Scientist: The target is a DUF1016 family protein from Parabacteroides: MNMKRREDLLRDILFLIEKSQRKGSRRLNADKNILYWEIGRLIKQDLYSKETTLHRIDTFKYLSRELVERYGKEFEVRHLLQMELFCVYFPELEIVSDLSKKLTWTHFLKLFLIDNKLHRDDYAKACKEEGWSSSVLHGKIMKLII

The starting design is an 82-residue minibinder: MDIDDEFDDFDDIFDAKMMRRELKRVKEEVRKERKEADERGESSPSETNKEIRELFREAISFFSDFSPDSDDFISEIERILE

Computed backbone of the complex, before any changes:
């Protein structure tokens, strides 16, 4: 187990969170989405260099324990996995930033249910252009995957 | 509290998706490890299988909160080890 590497990853994530919190109470949905995307990117990059299951499990357990203690349930393992998946499904920050003008985190969580990239991108675009609520998006996605 | 309250199976669908992704990662890792061990001849099949069982047990323990379908995961382990 390389404790120094875990600590470096945690330090970088703490910096992102602290930077985000300095924006104060006027934090926008877009800023929240970007924070989660950046956390997911750091996790994905770290895990890519070490691809063992045990290292992956240790990393998520460690990060969740440290972040939940400081910031609460927002950083439970499930949510960290969602942040990593965010970077897998939407690898370009420019696209995430543009979608975030209208889409909240809950919208993105619904889009993660769509396995097909072309369908996922089409639904994300339509959601932004037509202003669908996350409830409306959910209903459309359930019709797609059922 | 949010729209997920209106559709009770969202968390189950998402959790099953995440479990399938993680199972795929573990299967590829196991395949790679068995191939490399065979090429080196460094471990007996019995010792390699023991390490693989430990790996799957840790993965099941960690991801079980995300999916009720761990039985499929266990069955896949047994098939790989045969």
């Amino acid at each position: 187990m390389n404790m120094k590497r875990r600590e470096d990853l945690l330090r970088d994530i703490l910096f992102l969170i602290e930077k985000s919190q300095r924006k104060g109470s006027r934090r926008l949905n877009a800023d929240k989405n970007i924070l989660y995307w950046e956390i997911g990117r750091l996790i994905k990059q770290d895990l890519y260099s070490k691809e063992t299951t045990l290292h992956r499990i240790d990393t998520f357990k460690y990060l969740s324990r440290e972040l939940v203690e400081r910031y609460g349930k927002e950083f439970e393992v499930r949510h960290l996995l969602q942040m990593e998946l965010f970077c897998v499904y939407f690898p370009e920050l420019e696209i995430v930033s543009d979608l975030s003008k209208k889409l909240t985190w809950t919208h993105f969580l619904k889009l993660f249910l769509i396995d097909n990239k072309l369908h996922r991108d089409d639904y994300a675009k339509a959601c932004k252009e037509e202003g669908w609520s996350s409830s409306v998006l959910h209903g459309k996605i359930m019709k797609l995957i059922i | 509290m949010d729209i997920d309250d209106e559709f009770d199976d969202f968390d189950d669908i998402f959790d099953a998706k995440m479990m399938r992704r993680e199972l795929k990662r573990v299967k590829e890792e196991v395949r790679k490890e068995r191939k490399e061990a065979d090429e080196r001849g460094e471990s007996s099949p019995s010792e390699t299988n023991k390490e693989i069982r430990e790996l799957f047990r840790e993965a099941i323990s960690f991801f079980s909160d995300f999916s009720p379908d761990s039985d499929d995961f266990i069955s896949e382990i047994e098939r790989i080890l045969e």

How does it sit?

Colleague: All structures and binding effects here are computed estimates, untested by experiment. Two binder helices lie against a mostly helical surface. On the first, F10, I13 and F14 cover a hydrophobic patch around target L113, while D15, K17 and E22 form salt bridges. On the second, F62 and F66 meet the region around target V77.

Scientist: What does F7R do?

Colleague: Binder F7, on the first helix, has no stable target contact. The calculation is indifferent, so the starting design remains the parent, the best so far. The arginine lies near target R78, a like charge, apparently at little cost.

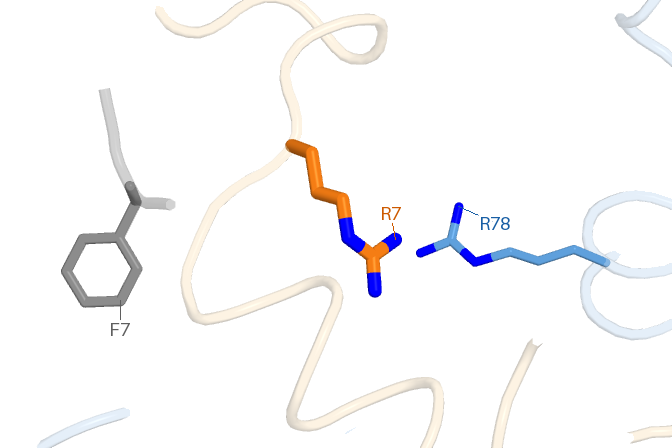
F7R beside target R78, with the old binder overlaid on the new pose, the old side chain gray, the new one orange and target residues blue. Only one of the repeated predictions is pictured each time, with dashes for its possible hydrogen bonds; only those that persist from model to model count as bonds in the text.

Scientist: What about I13W with R25E?

Colleague: On the first helix, I13 touches target L113 and M142, and R25 lies against target R56 despite their shared charge. The pair is strongly disfavored and dropped. No reliable pose emerges. Tryptophan may be too bulky there, but neither edit can be blamed alone.

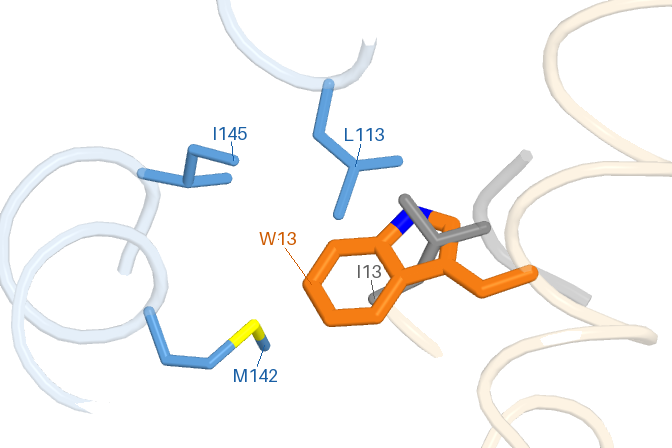
I13W with target L113, M142 and I145.

Scientist: And F14L, R20Q and R25F together?

Colleague: Binder F14 sits among target Q82, L85, F112 and L113, R20 makes no lasting contact, and R25 adjoins target R56. The calculation favors this design, which becomes the parent. L14 touches target Q82, L109 and L113, while Q20 stays free. F25 rests against target R56 and has a backbone hydrogen bond with target T53, and binder R21 gains a salt bridge to target E84, though it also nears R56. Removing repulsion at position 25 may help, as may leucine's fit, but their shares are unknown.

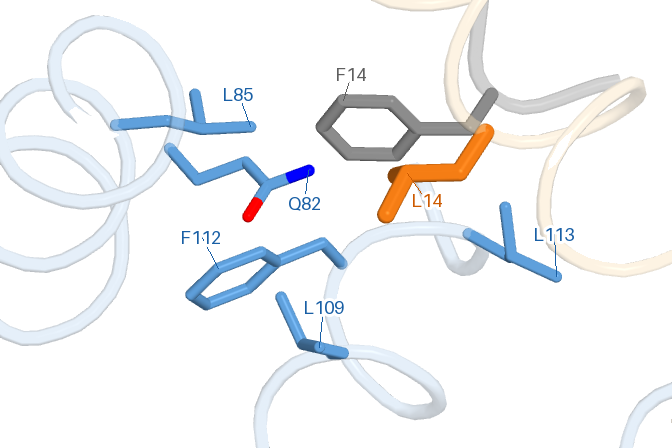
F14L with target Q82, L85, L109, F112 and L113.

Scientist: How do K17T and R21E fare?

Colleague: Binder K17 hydrogen-bonds to target Y89, lies along F112 and L113, and pairs with D115. Binder R21 bridges to target E84 and touches L85, near R56. This design is heavily disfavored and set aside, with no dependable pose. Losing positive partners for both target acids is a plausible cause.

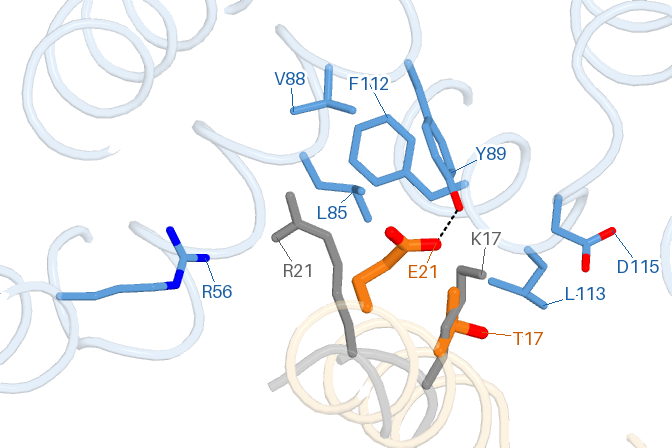
K17T and R21E with target R56, L85, Y89, F112 and D115.

Scientist: What happens with I13M?

Colleague: Binder I13 contacts target L113 and M142. The calculation shows no preference, and the parent stays. Methionine reaches the same residues, suggesting that either hydrophobic side chain serves.

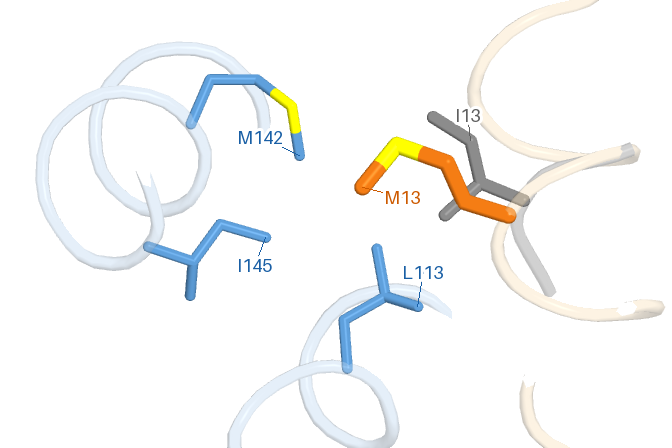
I13M with target L113, M142 and I145.

Scientist: And E29N?

Colleague: Binder E29, late in the first helix, leans on target T52 and T53. The result is about level, so glutamate remains. Asparagine hydrogen-bonds to target T53, including its backbone, but those bonds may only replace ones to water.

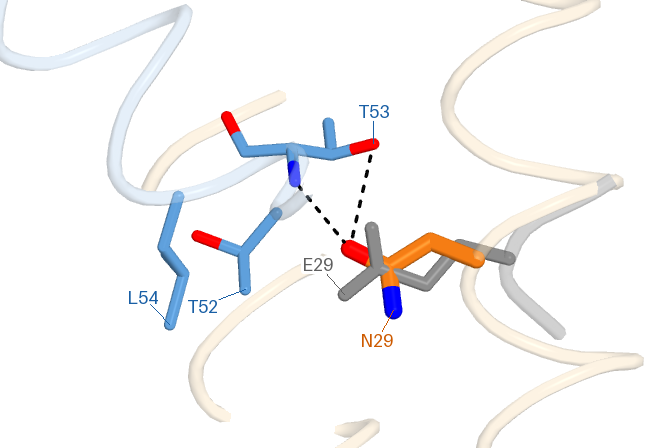
E29N with target T52, T53 and L54.

Scientist: What does F66I do on the second helix?

Colleague: Binder F66 touches target R78 and L81. The edit is favored by the calculation and carried forward. Isoleucine keeps the L81 contact and adds a backbone hydrogen bond with target R78. Binder D65 now reaches target V77, although some first-helix contacts with target L81 and L85 lapse. The smaller side chain may let this end of the helix settle better.

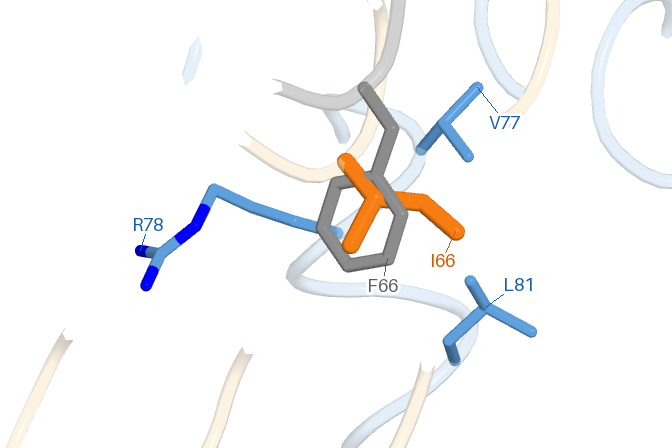
F66I with target V77, R78 and L81.

Scientist: How about E6D with R31K?

Colleague: Both are on the first helix, where E6 grazes target H138 and R31 has no regular partner. The design is neither favored nor disfavored, and is not kept. Neither new residue holds a contact, as might be expected of peripheral edits that preserve charge.

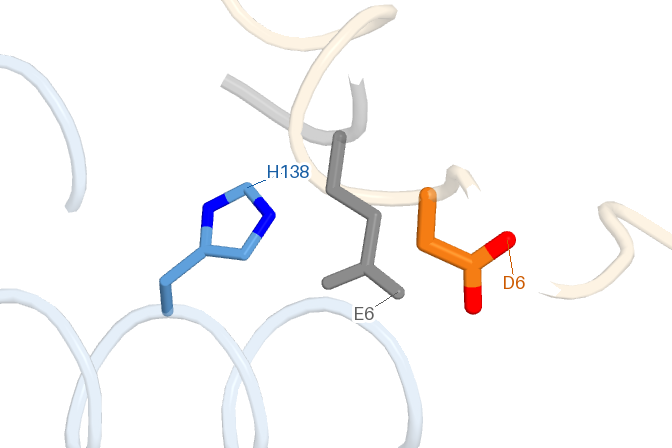
E6D with target H138.

Scientist: What comes of R21F, E29F and E54D?

Colleague: Binder R21 pairs with target E84 near R56. Binder E29 touches target T52 and T53, bonding to the latter's backbone, and E54 on the second helix meets target L54. The calculation strongly disfavors the combination, so the parent stands. F21 contacts target L85 and V88, and F29 contacts target T53 and L54. Binder D54 is disengaged, and binder E58 also loses target L54. The added hydrophobic contact may not repay the lost polar interactions, though no single edit is isolated.

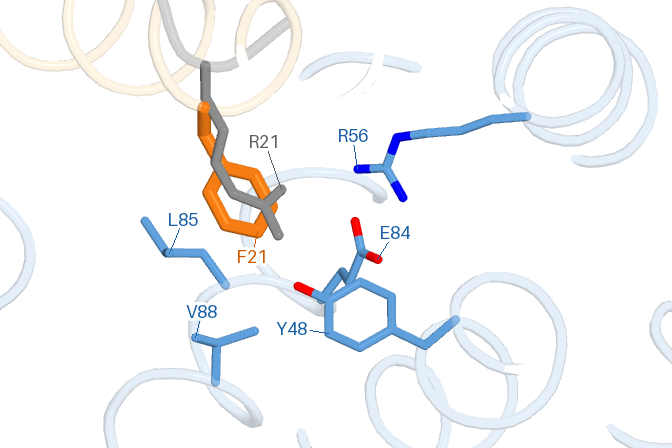
R21F with target Y48, R56, E84, L85 and V88.

Scientist: And M18L with F56K?

Colleague: M18, on the first helix, touches target L81 and Q82, while F56, on the second, has no steady partner. This pair is favored and gives the new parent. L18 keeps target L81, binder E22 regains it, and K56 stays off the interface. Leucine may suit the helix, or lysine may improve the binder's surface, but the contacts do not settle it.

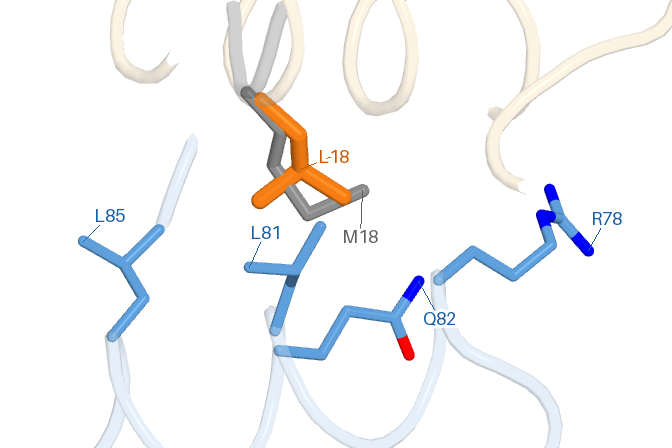
M18L with target R78, L81, Q82 and L85.

Scientist: What about I13M with E54R?

Colleague: In this parent, I13 touches only target L113, and E54 touches target L54. The calculation sees little difference, and neither edit is adopted. M13 adds target M142, while R54 keeps target L54, perhaps because either residue's long stem can lie against leucine. Binder E58 loses its salt bridge to target K61.

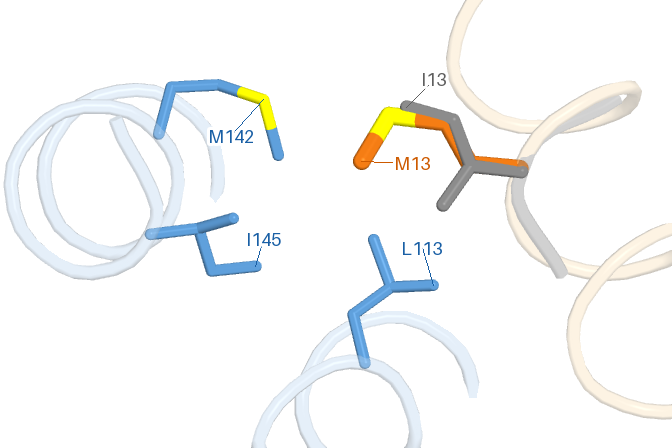
I13M with target L113, M142 and I145.

Scientist: And I13M alone on this parent?

Colleague: Binder I13 again starts against target L113. It is essentially a tie, so isoleucine stays. Methionine adds target M142, and binder L14 gains target F112, but binder K17 loses target L113. The packing seems redistributed without being improved.

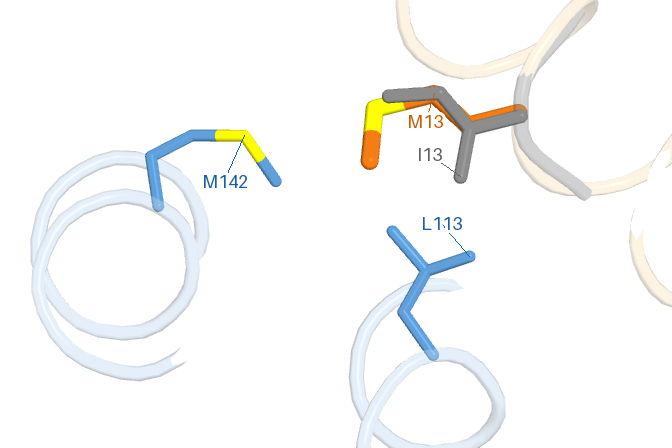
I13M with target L113 and M142.

Scientist: How do E58R and D65E turn out?

Colleague: On the second helix, E58 touches target L54 and pairs with K61, while D65 touches target V77. The calculation leans neither way, leaving the parent unchanged. R58 now pairs with target D58, and E65 takes over target K61, with the hydrophobic contacts retained. These charge arrangements appear interchangeable.

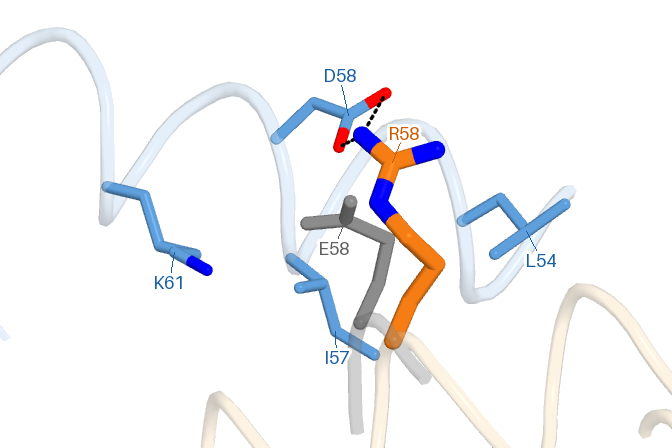
E58R with target L54, I57, D58 and K61.

Scientist: What about L14F, F25V and F62Q?

Colleague: Binder L14 meets target Q82, L109 and L113, and F25 meets target T53 and R56. Binder F62 spans target I57, F60, K61, V77 and L81. The design is sharply disfavored and discarded. F14 adds target F112, but V25 touches only target T53, and Q62 only target I57. Uncovering target R56 or placing a polar amide on a hydrophobic patch could each cost, and the reversion at 14 may contribute too.

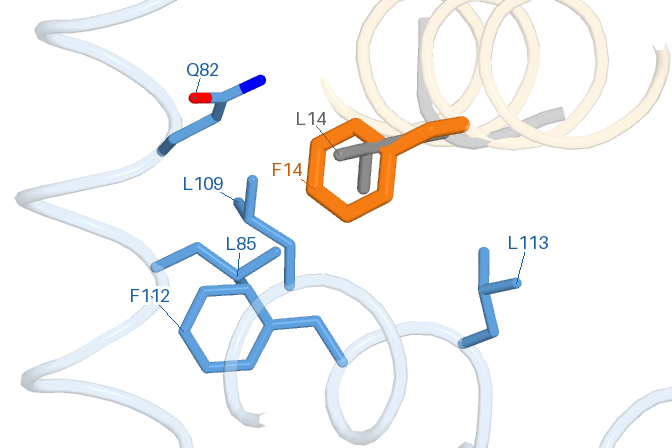
L14F with target Q82, L85, L109, F112 and L113.

Scientist: What does D15H do?

Colleague: Binder D15 forms a salt bridge with target R78. The edit is disfavored by the calculation, so aspartate stays. Histidine still touches that arginine, but the bridge is gone, and binder D65 loses target V77. A mostly neutral ring probably cannot replace the negative charge.

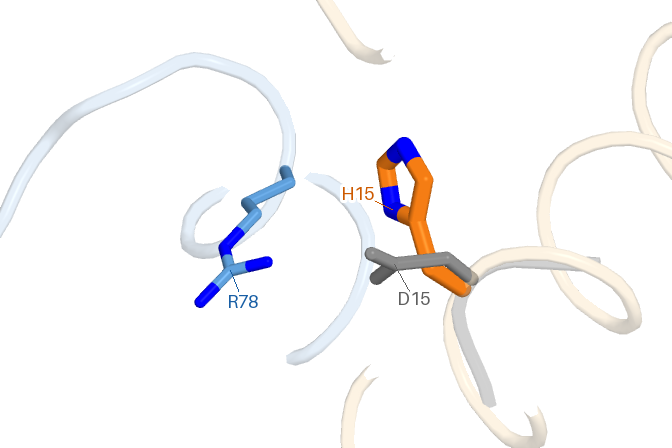
D15H with target R78.

Scientist: And S61A with F62L?

Colleague: Binder S61 hydrogen-bonds to target K61, and F62 covers target I57, F60, K61, V77 and L81. The design comes out roughly even with the parent, which is retained. A61 only brushes target K61, and L62 keeps just target I57. Glutamine at 62 gives up the same contacts, so their loss alone cannot explain that design's large drop. Polarity or its accompanying edits are likelier causes.

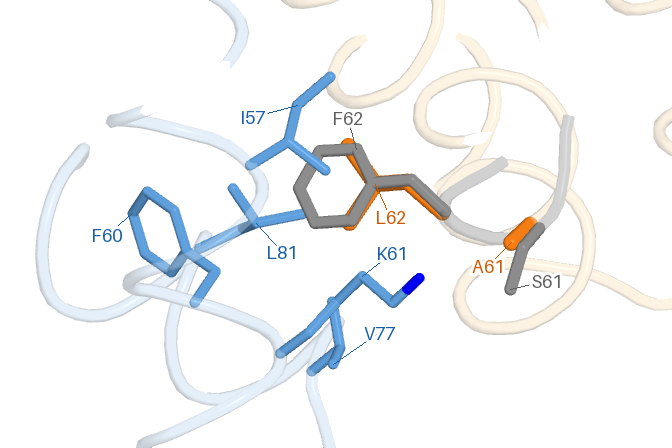
F62L and S61A with target I57, F60, K61, V77 and L81.

Scientist: Which design is best overall?

Colleague: The one carrying F14L, M18L, R20Q, R25F, F56K and F66I, which the calculation strongly favors over the start: MDIDDEFDDFDDILDAKLMQRELKFVKEEVRKERKEADERGESSPSETNKEIRELKREAISFFSDISPDSDDFISEIERILE

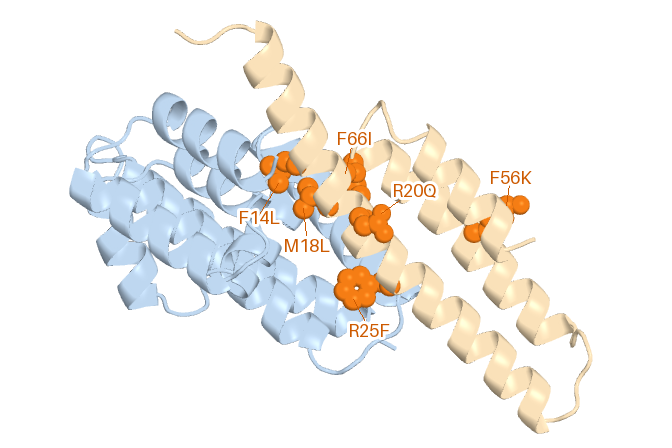
The whole final complex, with the target pale blue, the binder pale orange and side chains that differ from the start as orange spheres.

Scientist: So what does this target want from a binder?

Colleague: The predictions favor a hydrophobic face bordered by matched charges. Binder F10, I13 and L14 cover the patch around target L113, with methionine equally acceptable at 13. Binder L18, F62 and I66 gather around target L81. Isoleucine is preferred to phenylalanine at 66, and leucine is tolerated at 62 alongside S61A. Binder F25 lies against target R56, although its support, like that for L14 and L18, comes from combined edits.

For charges, the predictions favor an acid at binder 15 facing target R78. The best design also pairs binder K17 with target D115, R21 with target E84, and E22 with target R56. Charges at binder 54 and 58 seem more flexible.

They argue against losing the salt bridge at 15 and, less certainly because the edits come in groups, against removing the positive charges at 17 and 21, tryptophan at 13, glutamate or valine at 25, and glutamine at 62. Extra contacts alone do not ensure stronger predicted binding.